The starting design was a 75-residue minibinder with three helices. It laid its first two helices and the loop between them across the strands and neighbouring loops of its target, an inhibitor I9 domain-containing protein from Tremellales.

Target sequence: MADKKVIMQFKKSASAEDKARIVDSLKAKGAQIHNDDNINSRIMPFISLTLPVDHYEGLKAECVDGSHSVVENLEEDQEMRIQA

Starting binder sequence: SPREEFRKMIEQEQRNRLNALDKVPLTESFIERIYNAIKEFAEKIENEEDKKKLRDFAEYFLKRARKVRAKRLAQ

Computed backbone of the complex, before any changes:
Amino acid sequence: MADKKVIMQFKKSASAEDKARIVDSLKAKGAQIHNDDNINSRIMPFISLTLPVDHYEGLKAECVDGSHSVVENLEEDQEMRIQA
Amino acid sequence: SPREEFRKMIEQEQRNRLNALDKVPLTESFIERIYNAIKEFAEKIENEEDKKKLRDFAEYFLKRARKVRAKRLAQ
Repeated sequence: MADKKVIMQFKKSASAEDKARIVDSLKAKGAQIHNDDNINSRIMPFISLTLPVDHYEGLKAECVDGSHSVVENLEEDQEMRIQA
Repeated sequence: SPREEFRKMIEQEQRNRLNALDKVPLTESFIERIYNAIKEFAEKIENEEDKKKLRDFAEYFLKRARKVRAKRLAQ
């Protein structure tokens, strides 16, 4: 119940080592990585993952503050659209 | 050569972006972020032929991503 499917965007300046360290930390805290093909993209580095809700909220707050040195943005798969 | 390695990297980026369309959430916000990122990267490229190729890819990605999203919303 308490999991969110999210996209994590990394800062372009983040090293591959720092990104790998973040991913390992996320996995240790219960995250499930779904796609990491673009983690080292020079155009826009990101991963797709599932996170426990309380971890998402904490990370999102750090990203909004702009103080996170590695993570640029978090977005969840939650967009309401009226089909008609 | 450095130019050939650059083009290989770009081709890999293109494949990875398109492959991700079936595997990742596709909100309108995320689609626009990727589109803008491709466009911004293209503007840094000095070679006009490579720049045009990246601009064309940005437009193709946008179209393809929106089609995939529309299909998901219909399900």

None of these binders was made or assayed, and all structures and outcomes are computed predictions.

At the centre of the interface, the binder's Val24, Phe30, Ile34, Ala37 and Phe41 covered a nonpolar surface formed by target Ile7, Ile43, Met44 and Phe46. On one side, binder Glu13 and Arg17 hydrogen-bonded to the target loop from Ser41 to Met44. On the other, binder Thr27, Ser29 and Arg33 converged on target Glu75.

## Design 1: E28N, S29N, R69W

Combining E28N, S29N and R69W left predicted affinity about unchanged, so the starting design remained the current lead. In the binder's second helix, Asn29 preserved the serine's hydrogen bond to target Glu75, while Asn28 only grazed target Met80. In the third helix, Trp69 exchanged a salt bridge with target Glu79 for packing against Met80. Gains and losses may have offset each other.

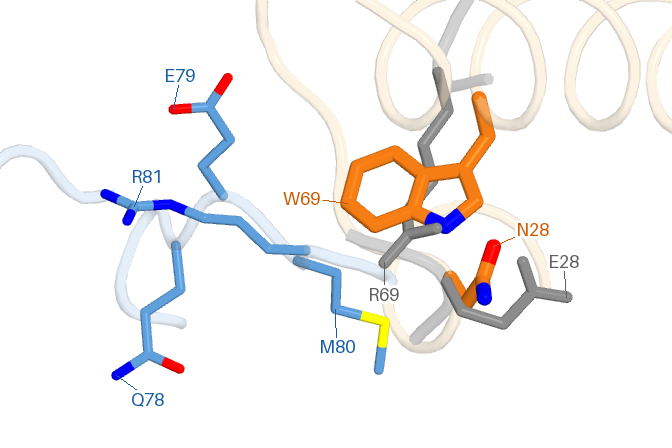
R69W and E28N near target Gln78 to Arg81, with old side chains in gray, new ones in orange and target residues in blue. In every panel, a dashed line is a polar contact in that particular model; some don't hold up in repeat predictions, and the text doesn't count them.

## Design 2: A74S

The mutation A74S ranked level with the current lead and was not kept. Neither alanine nor serine at this site near the end of the third helix made a lasting contact with the target.

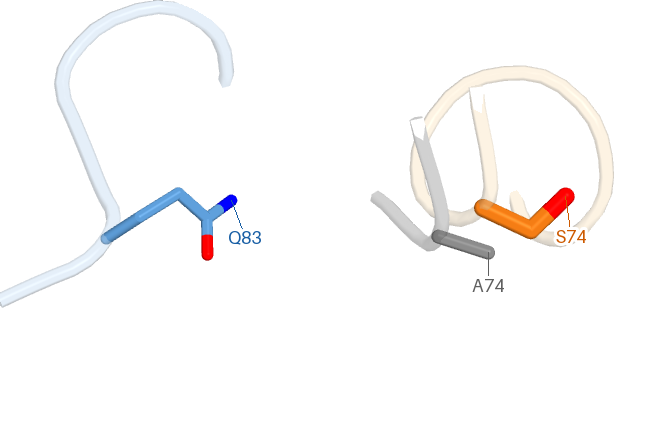
A74S with target Gln83.

## Design 3: E13Q, E28K, F30Y

With E13Q, E28K and F30Y, the binder was predicted to bind far worse, and the set was dropped. No reliable binding orientation emerged, so only the old contacts offer clues. Binder Glu13 had hydrogen-bonded to target Ser41 and the Arg42 backbone, and binder Phe30 had rested on target Ile7, Met44 and Phe46. Neutralizing the first or adding a hydroxyl to the second could each have been costly.

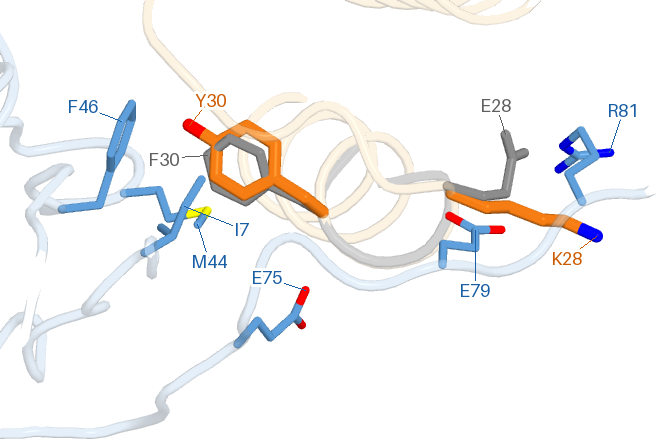
F30Y and E28K laid onto the earlier design's pose, near target Ile7, Met44, Phe46 and Glu79.

## Design 4: S29N, I34Y, A37I

The design carrying S29N, I34Y and A37I ranked lower and was set aside. It too could not be placed with confidence. Asn29 had been tolerated in design 1, which casts suspicion on the other two mutations. Binder Ile34 and Ala37 had both lain against target Met44, where larger side chains may have lacked room.

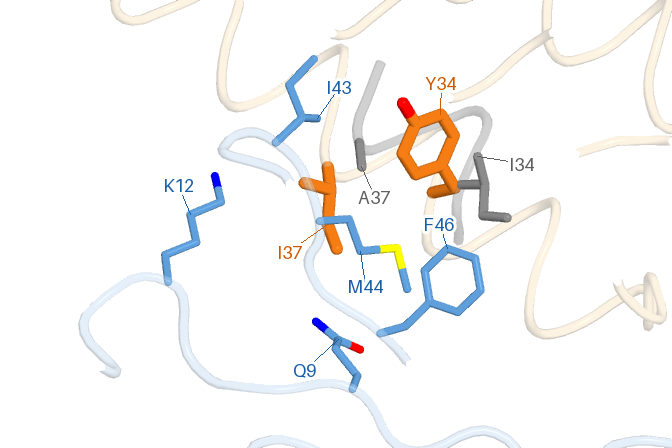
A37I and I34Y near target Ile43, Met44 and Phe46.

## Design 5: R17Q

Predicted affinity rose sharply with R17Q, and this design became the current lead. From the first helix, Arg17 had hydrogen-bonded to target Ser41 and the Met44 backbone and had leaned on Met44. Gln17 merely brushed target Asn38, Ser41 and Ile43, while binder Ala20 now reached target Phe46.

Losing hydrogen bonds does not itself explain a gain. One inference is that holding a long, charged side chain beside a nonpolar patch cost more in lost hydration and crowding than its bonds repaid.

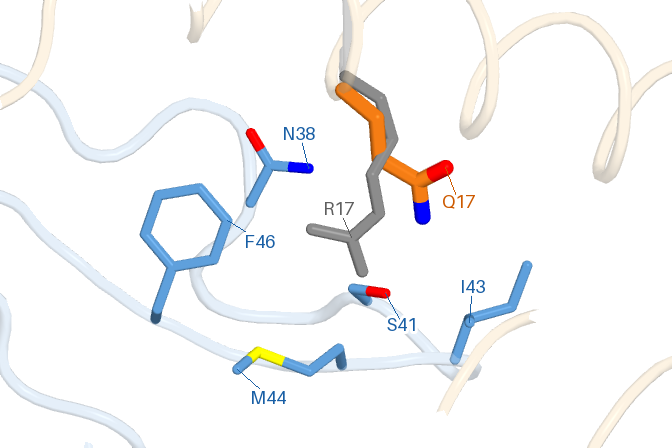
R17Q with target Asn38, Ser41, Ile43, Met44 and Phe46.

## Design 6: M9D, P25Q, F30K

Together, M9D, P25Q and F30K were expected to reduce affinity, and they were not retained. Binder Asp9 formed a salt bridge with target Arg42, and binder Lys30 formed one with target Glu75 as well as a hydrogen bond to Asn73. However, the lysine gave up the phenylalanine's packing on target Met44 and Phe46, and Gln25 in the binder's loop lost the proline's fit against target Lys5 and Ile7. The new ion pairs apparently could not make up for the lost packing.

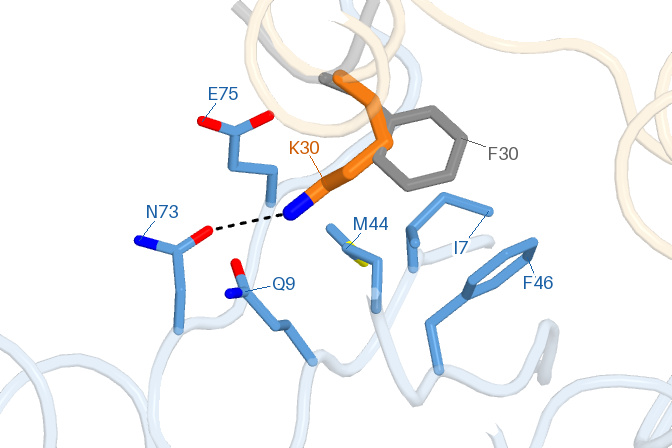
F30K among target Ile7, Met44, Phe46, Asn73 and Glu75.

## Design 7: I34T

I34T alone was inferior by the score, so isoleucine stayed. Thr34 still touched target Met44, but binder Ala37 no longer did, and binder Ile38 settled against target Ile43. Threonine keeps the branched shape of isoleucine but is smaller and bears a hydroxyl, which probably made it a poorer cover for the methionine.

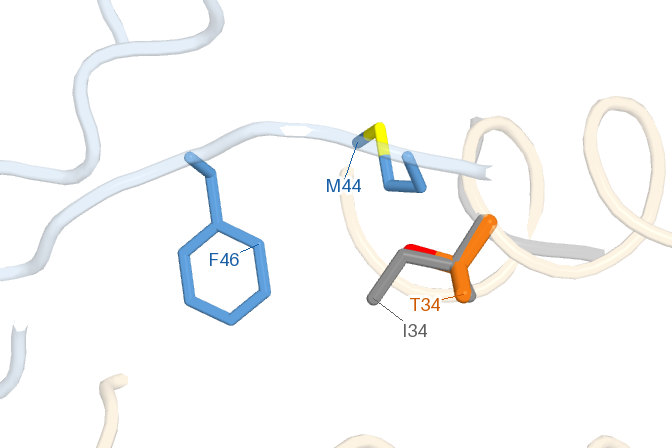
I34T beside target Met44 and Phe46.

## Design 8: T27Y

The loop mutation T27Y ranked lower than the current lead and was discarded. Thr27 had hydrogen-bonded to target Glu75. The tyrosine bonded instead to the backbone of target Lys5 and spread over Ile7, Glu75, Glu76 and Asp77. Meanwhile binder Ala20 parted from target Phe46, and binder Pro25 from target Asp77. The large ring seems to have made its contacts at the expense of the surrounding fit.

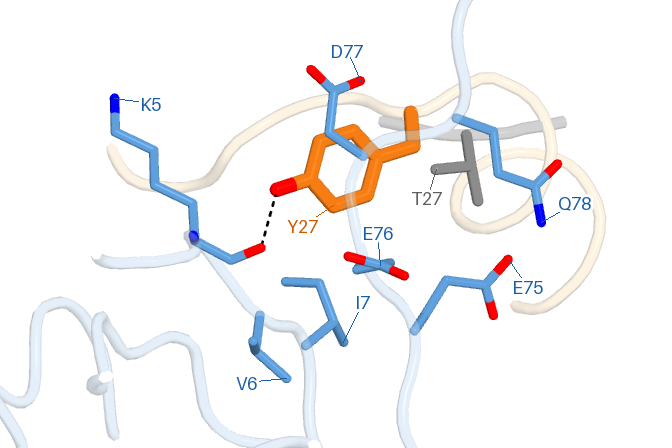
T27Y with target Lys5 to Ile7 and Glu75 to Gln78.

## Design 9: N16H, R33Y, L73I

When N16H, R33Y and L73I were combined, predicted affinity fell steeply, and the current lead stood. Binder His16 maintained the hydrogen bond to the backbone of target Asp37, and position 73 had no stable contact before or after. The clearest change was at binder position 33, where tyrosine lay against target Gln9 and Met44 but lost the arginine's hydrogen bond to Gln9 and salt bridge with Glu75. That loss is a plausible cause, though this design did not isolate it.

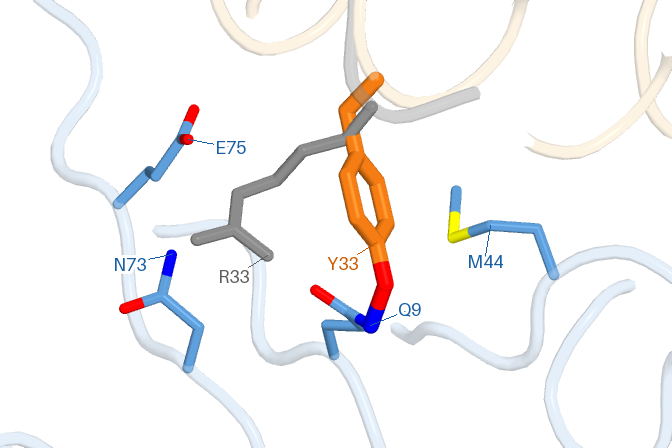
R33Y with target Gln9, Met44, Asn73 and Glu75.

## Design 10: I34R

The I34R design was predicted to bind worse and was not carried forward. Arg34 kept the contact with target Met44 and extended it to Phe46, so the contacts alone do not explain the decline. Read alongside I34T, the result suggests that a polar group was unwelcome on this nonpolar surface.

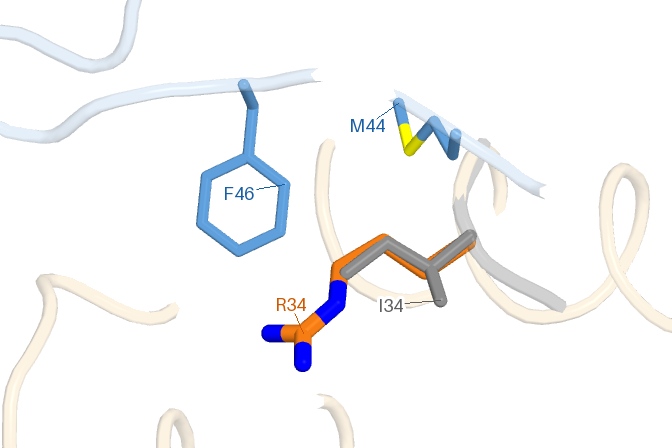
I34R beside target Met44 and Phe46.

## Design 11: K8A, N16G, Q17F

The first-helix mutations K8A, N16G and Q17F gave a design that was superior by the score, and all three passed into the current lead. Where Gln17 had only skimmed the surface, Phe17 packed against target Ile43, Met44 and Phe46. Gly16 replaced the asparagine's bond to target Asp37 with one from its own backbone to target Asn38, and position 8 still had no lasting contact.

An uncharged aromatic ring suits this hydrophobic patch, consistent with the earlier benefit of removing arginine. Phe17 is therefore a likely contributor, but its share cannot be separated from those of the other two mutations.

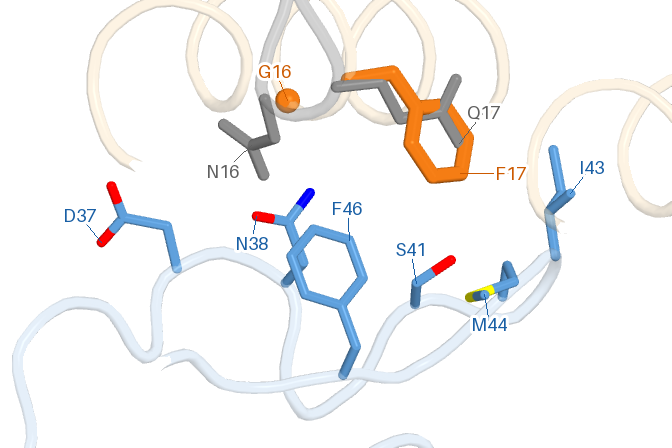
Q17F and N16G near target Asp37, Asn38, Ile43, Met44 and Phe46.

## Design 12: K67E

K67E made no appreciable difference to the ranking and was not adopted. Neither side chain engaged the target from this third-helix position, which probably explains why even a charge reversal went unfelt.

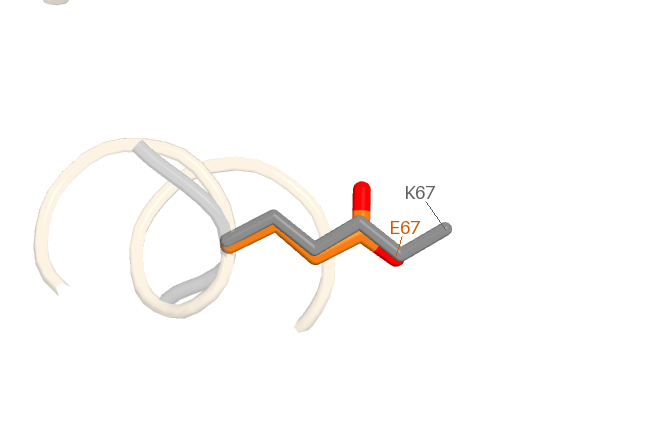
K67E, with no target residue close enough to draw.

## Design 13: K71R

Predicted affinity held steady with K71R, and the current lead kept its lysine. The mutation preserved the positive charge at another third-helix site that had no persistent partner on the target.

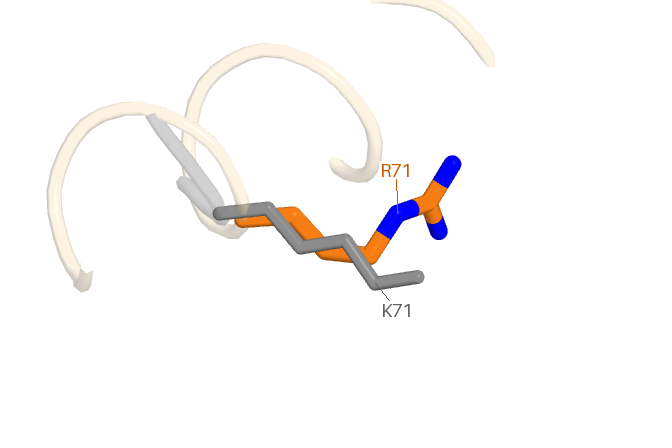
K71R, with no target residue within drawing range.

## Design 14: R33L

On its own, R33L was expected to reduce affinity, so arginine was retained. Leu33 found target Met44 but could not reproduce the hydrogen bond to Gln9, the packing on Asn73 or the salt bridge with Glu75. Binder Thr27 and the Phe30 backbone also lost their hydrogen bonds to that glutamate. Arg33 thus appeared to support a wider polar network, in keeping with design 9.

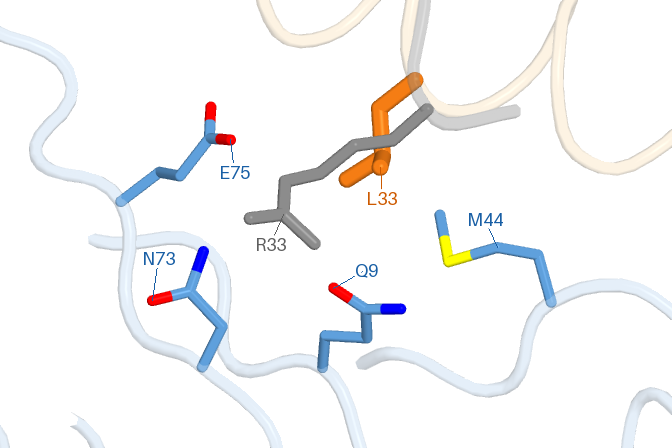
R33L with target Gln9, Met44, Asn73 and Glu75.

## Design 15: E13K, F17L, P25K

The combination of E13K, F17L and P25K ranked far lower and was dropped. Binder Lys13 still lay against target Ser41 and Ile43, but it lost the glutamate's hydrogen bonds and brought a positive charge toward the loop bearing Arg42. Leu17 made only glancing contact with the patch that phenylalanine had covered. Lys25 scarcely met target Ile7 and Asp77, where proline had fitted closely. Any of these losses could have contributed.

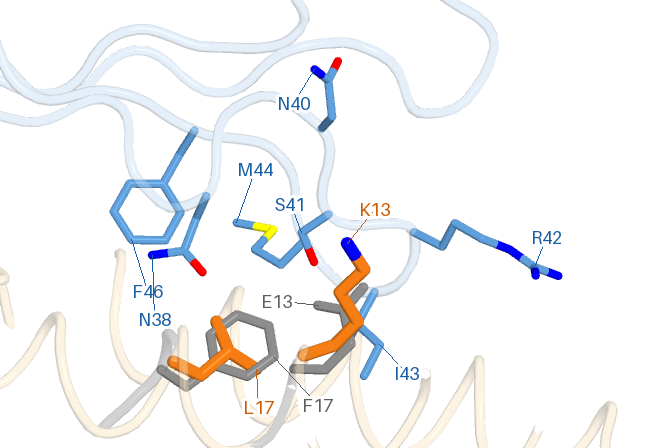
E13K and F17L near target Asn38, Asn40 to Met44, and Phe46.

## Design 16: I34L, I38L, K44G

With I34L, I38L and K44G in the second helix, the binder was predicted to bind about equally well, and the current lead was unchanged. Leu34 took over the contact with target Met44, although binder Phe17 lost its own, and Leu38 rested more fully on target Ile43. Removing binder Lys44 eliminated a like-charge approach to target Lys12, without net benefit in this combination. Position 34 seemed to accept a nonpolar side chain of similar size.

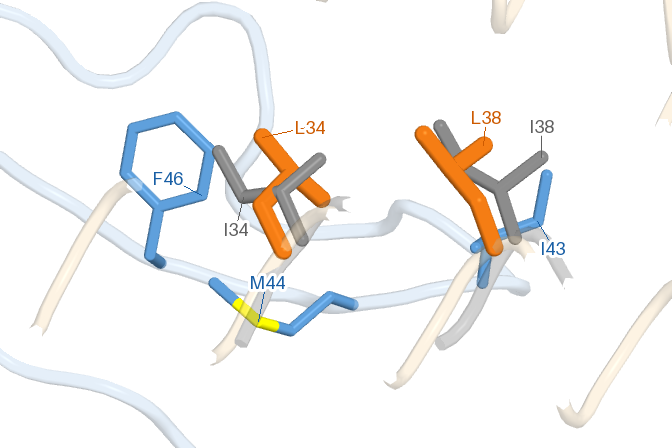
I34L and I38L with target Ile43, Met44 and Phe46.

## Design 17: E13W, A20D, S29R

The design bearing E13W, A20D and S29R was greatly inferior by the score and was not kept. Its placement on the target was uncertain, so any explanation is tentative. Tryptophan lacks the carboxylate that binder Glu13 had offered to the target loop. Aspartate put a charge where binder Ala20 had met target Phe46, and arginine was much longer than the serine that had bonded to target Glu75.

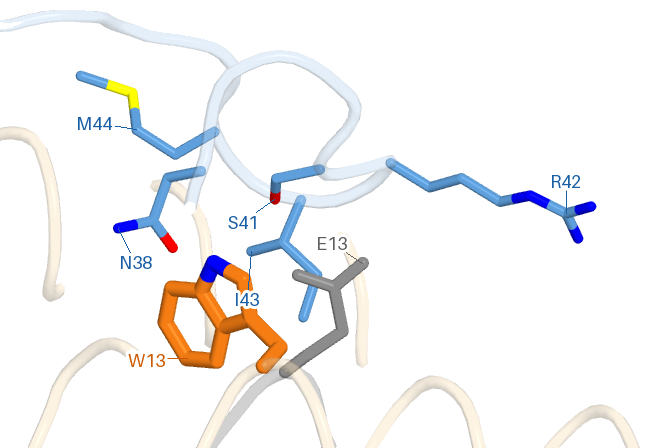
E13W near target Asn38 and Ser41 to Met44.

## The best design and the target's preferences

Design 11 was the best overall. It differed from the start by K8A, N16G and R17F, the last reached by way of glutamine. It was predicted to bind far better than the starting design, and its interface was modelled with confidence.

Final binder sequence: SPREEFRAMIEQEQRGFLNALDKVPLTESFIERIYNAIKEFAEKIENEEDKKKLRDFAEYFLKRARKVRAKRLAQ

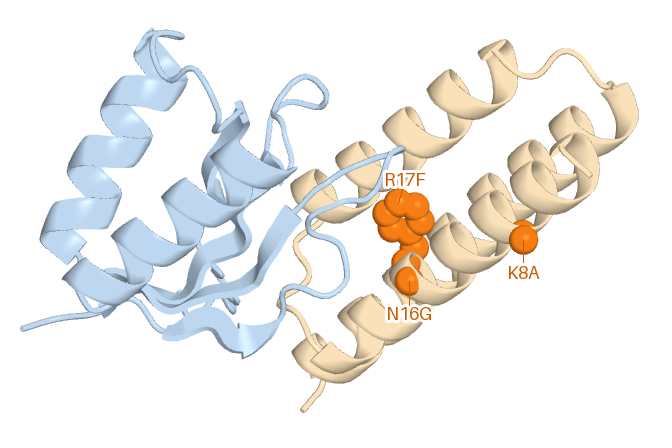
The final complex, with the target in pale blue, the binder in pale orange and the side chains that differ from the start as orange spheres.

The predictions favor a binder that covers target Ile7, Ile43, Met44 and Phe46 with well-fitted nonpolar side chains. On this scaffold, that meant phenylalanine at 17 and 30, a medium aliphatic residue at 34 and alanine at 20 and 37, with Val24 and Pro25 seating the loop on the target's strands. At the margins they favor specific polar partners: binder Glu13 for target Ser41 and the Arg42 backbone, binder Arg33 for target Gln9 and Glu75, and small hydrogen-bonding residues at 27 and 29 for the same glutamate. Single mutations support the importance of binder positions 17, 27, 33 and 34, whereas the other preferences rest on combined mutations or on contacts alone.

The predictions disfavor arginine at 17, polar or charged residues at 34, a bulky ring at 27 and the loss of Arg33, and they offered no reward for the isolated changes in the third helix. Added salt bridges or broader contacts did not raise predicted affinity when they came at the cost of the nonpolar centre or the network around target Glu75.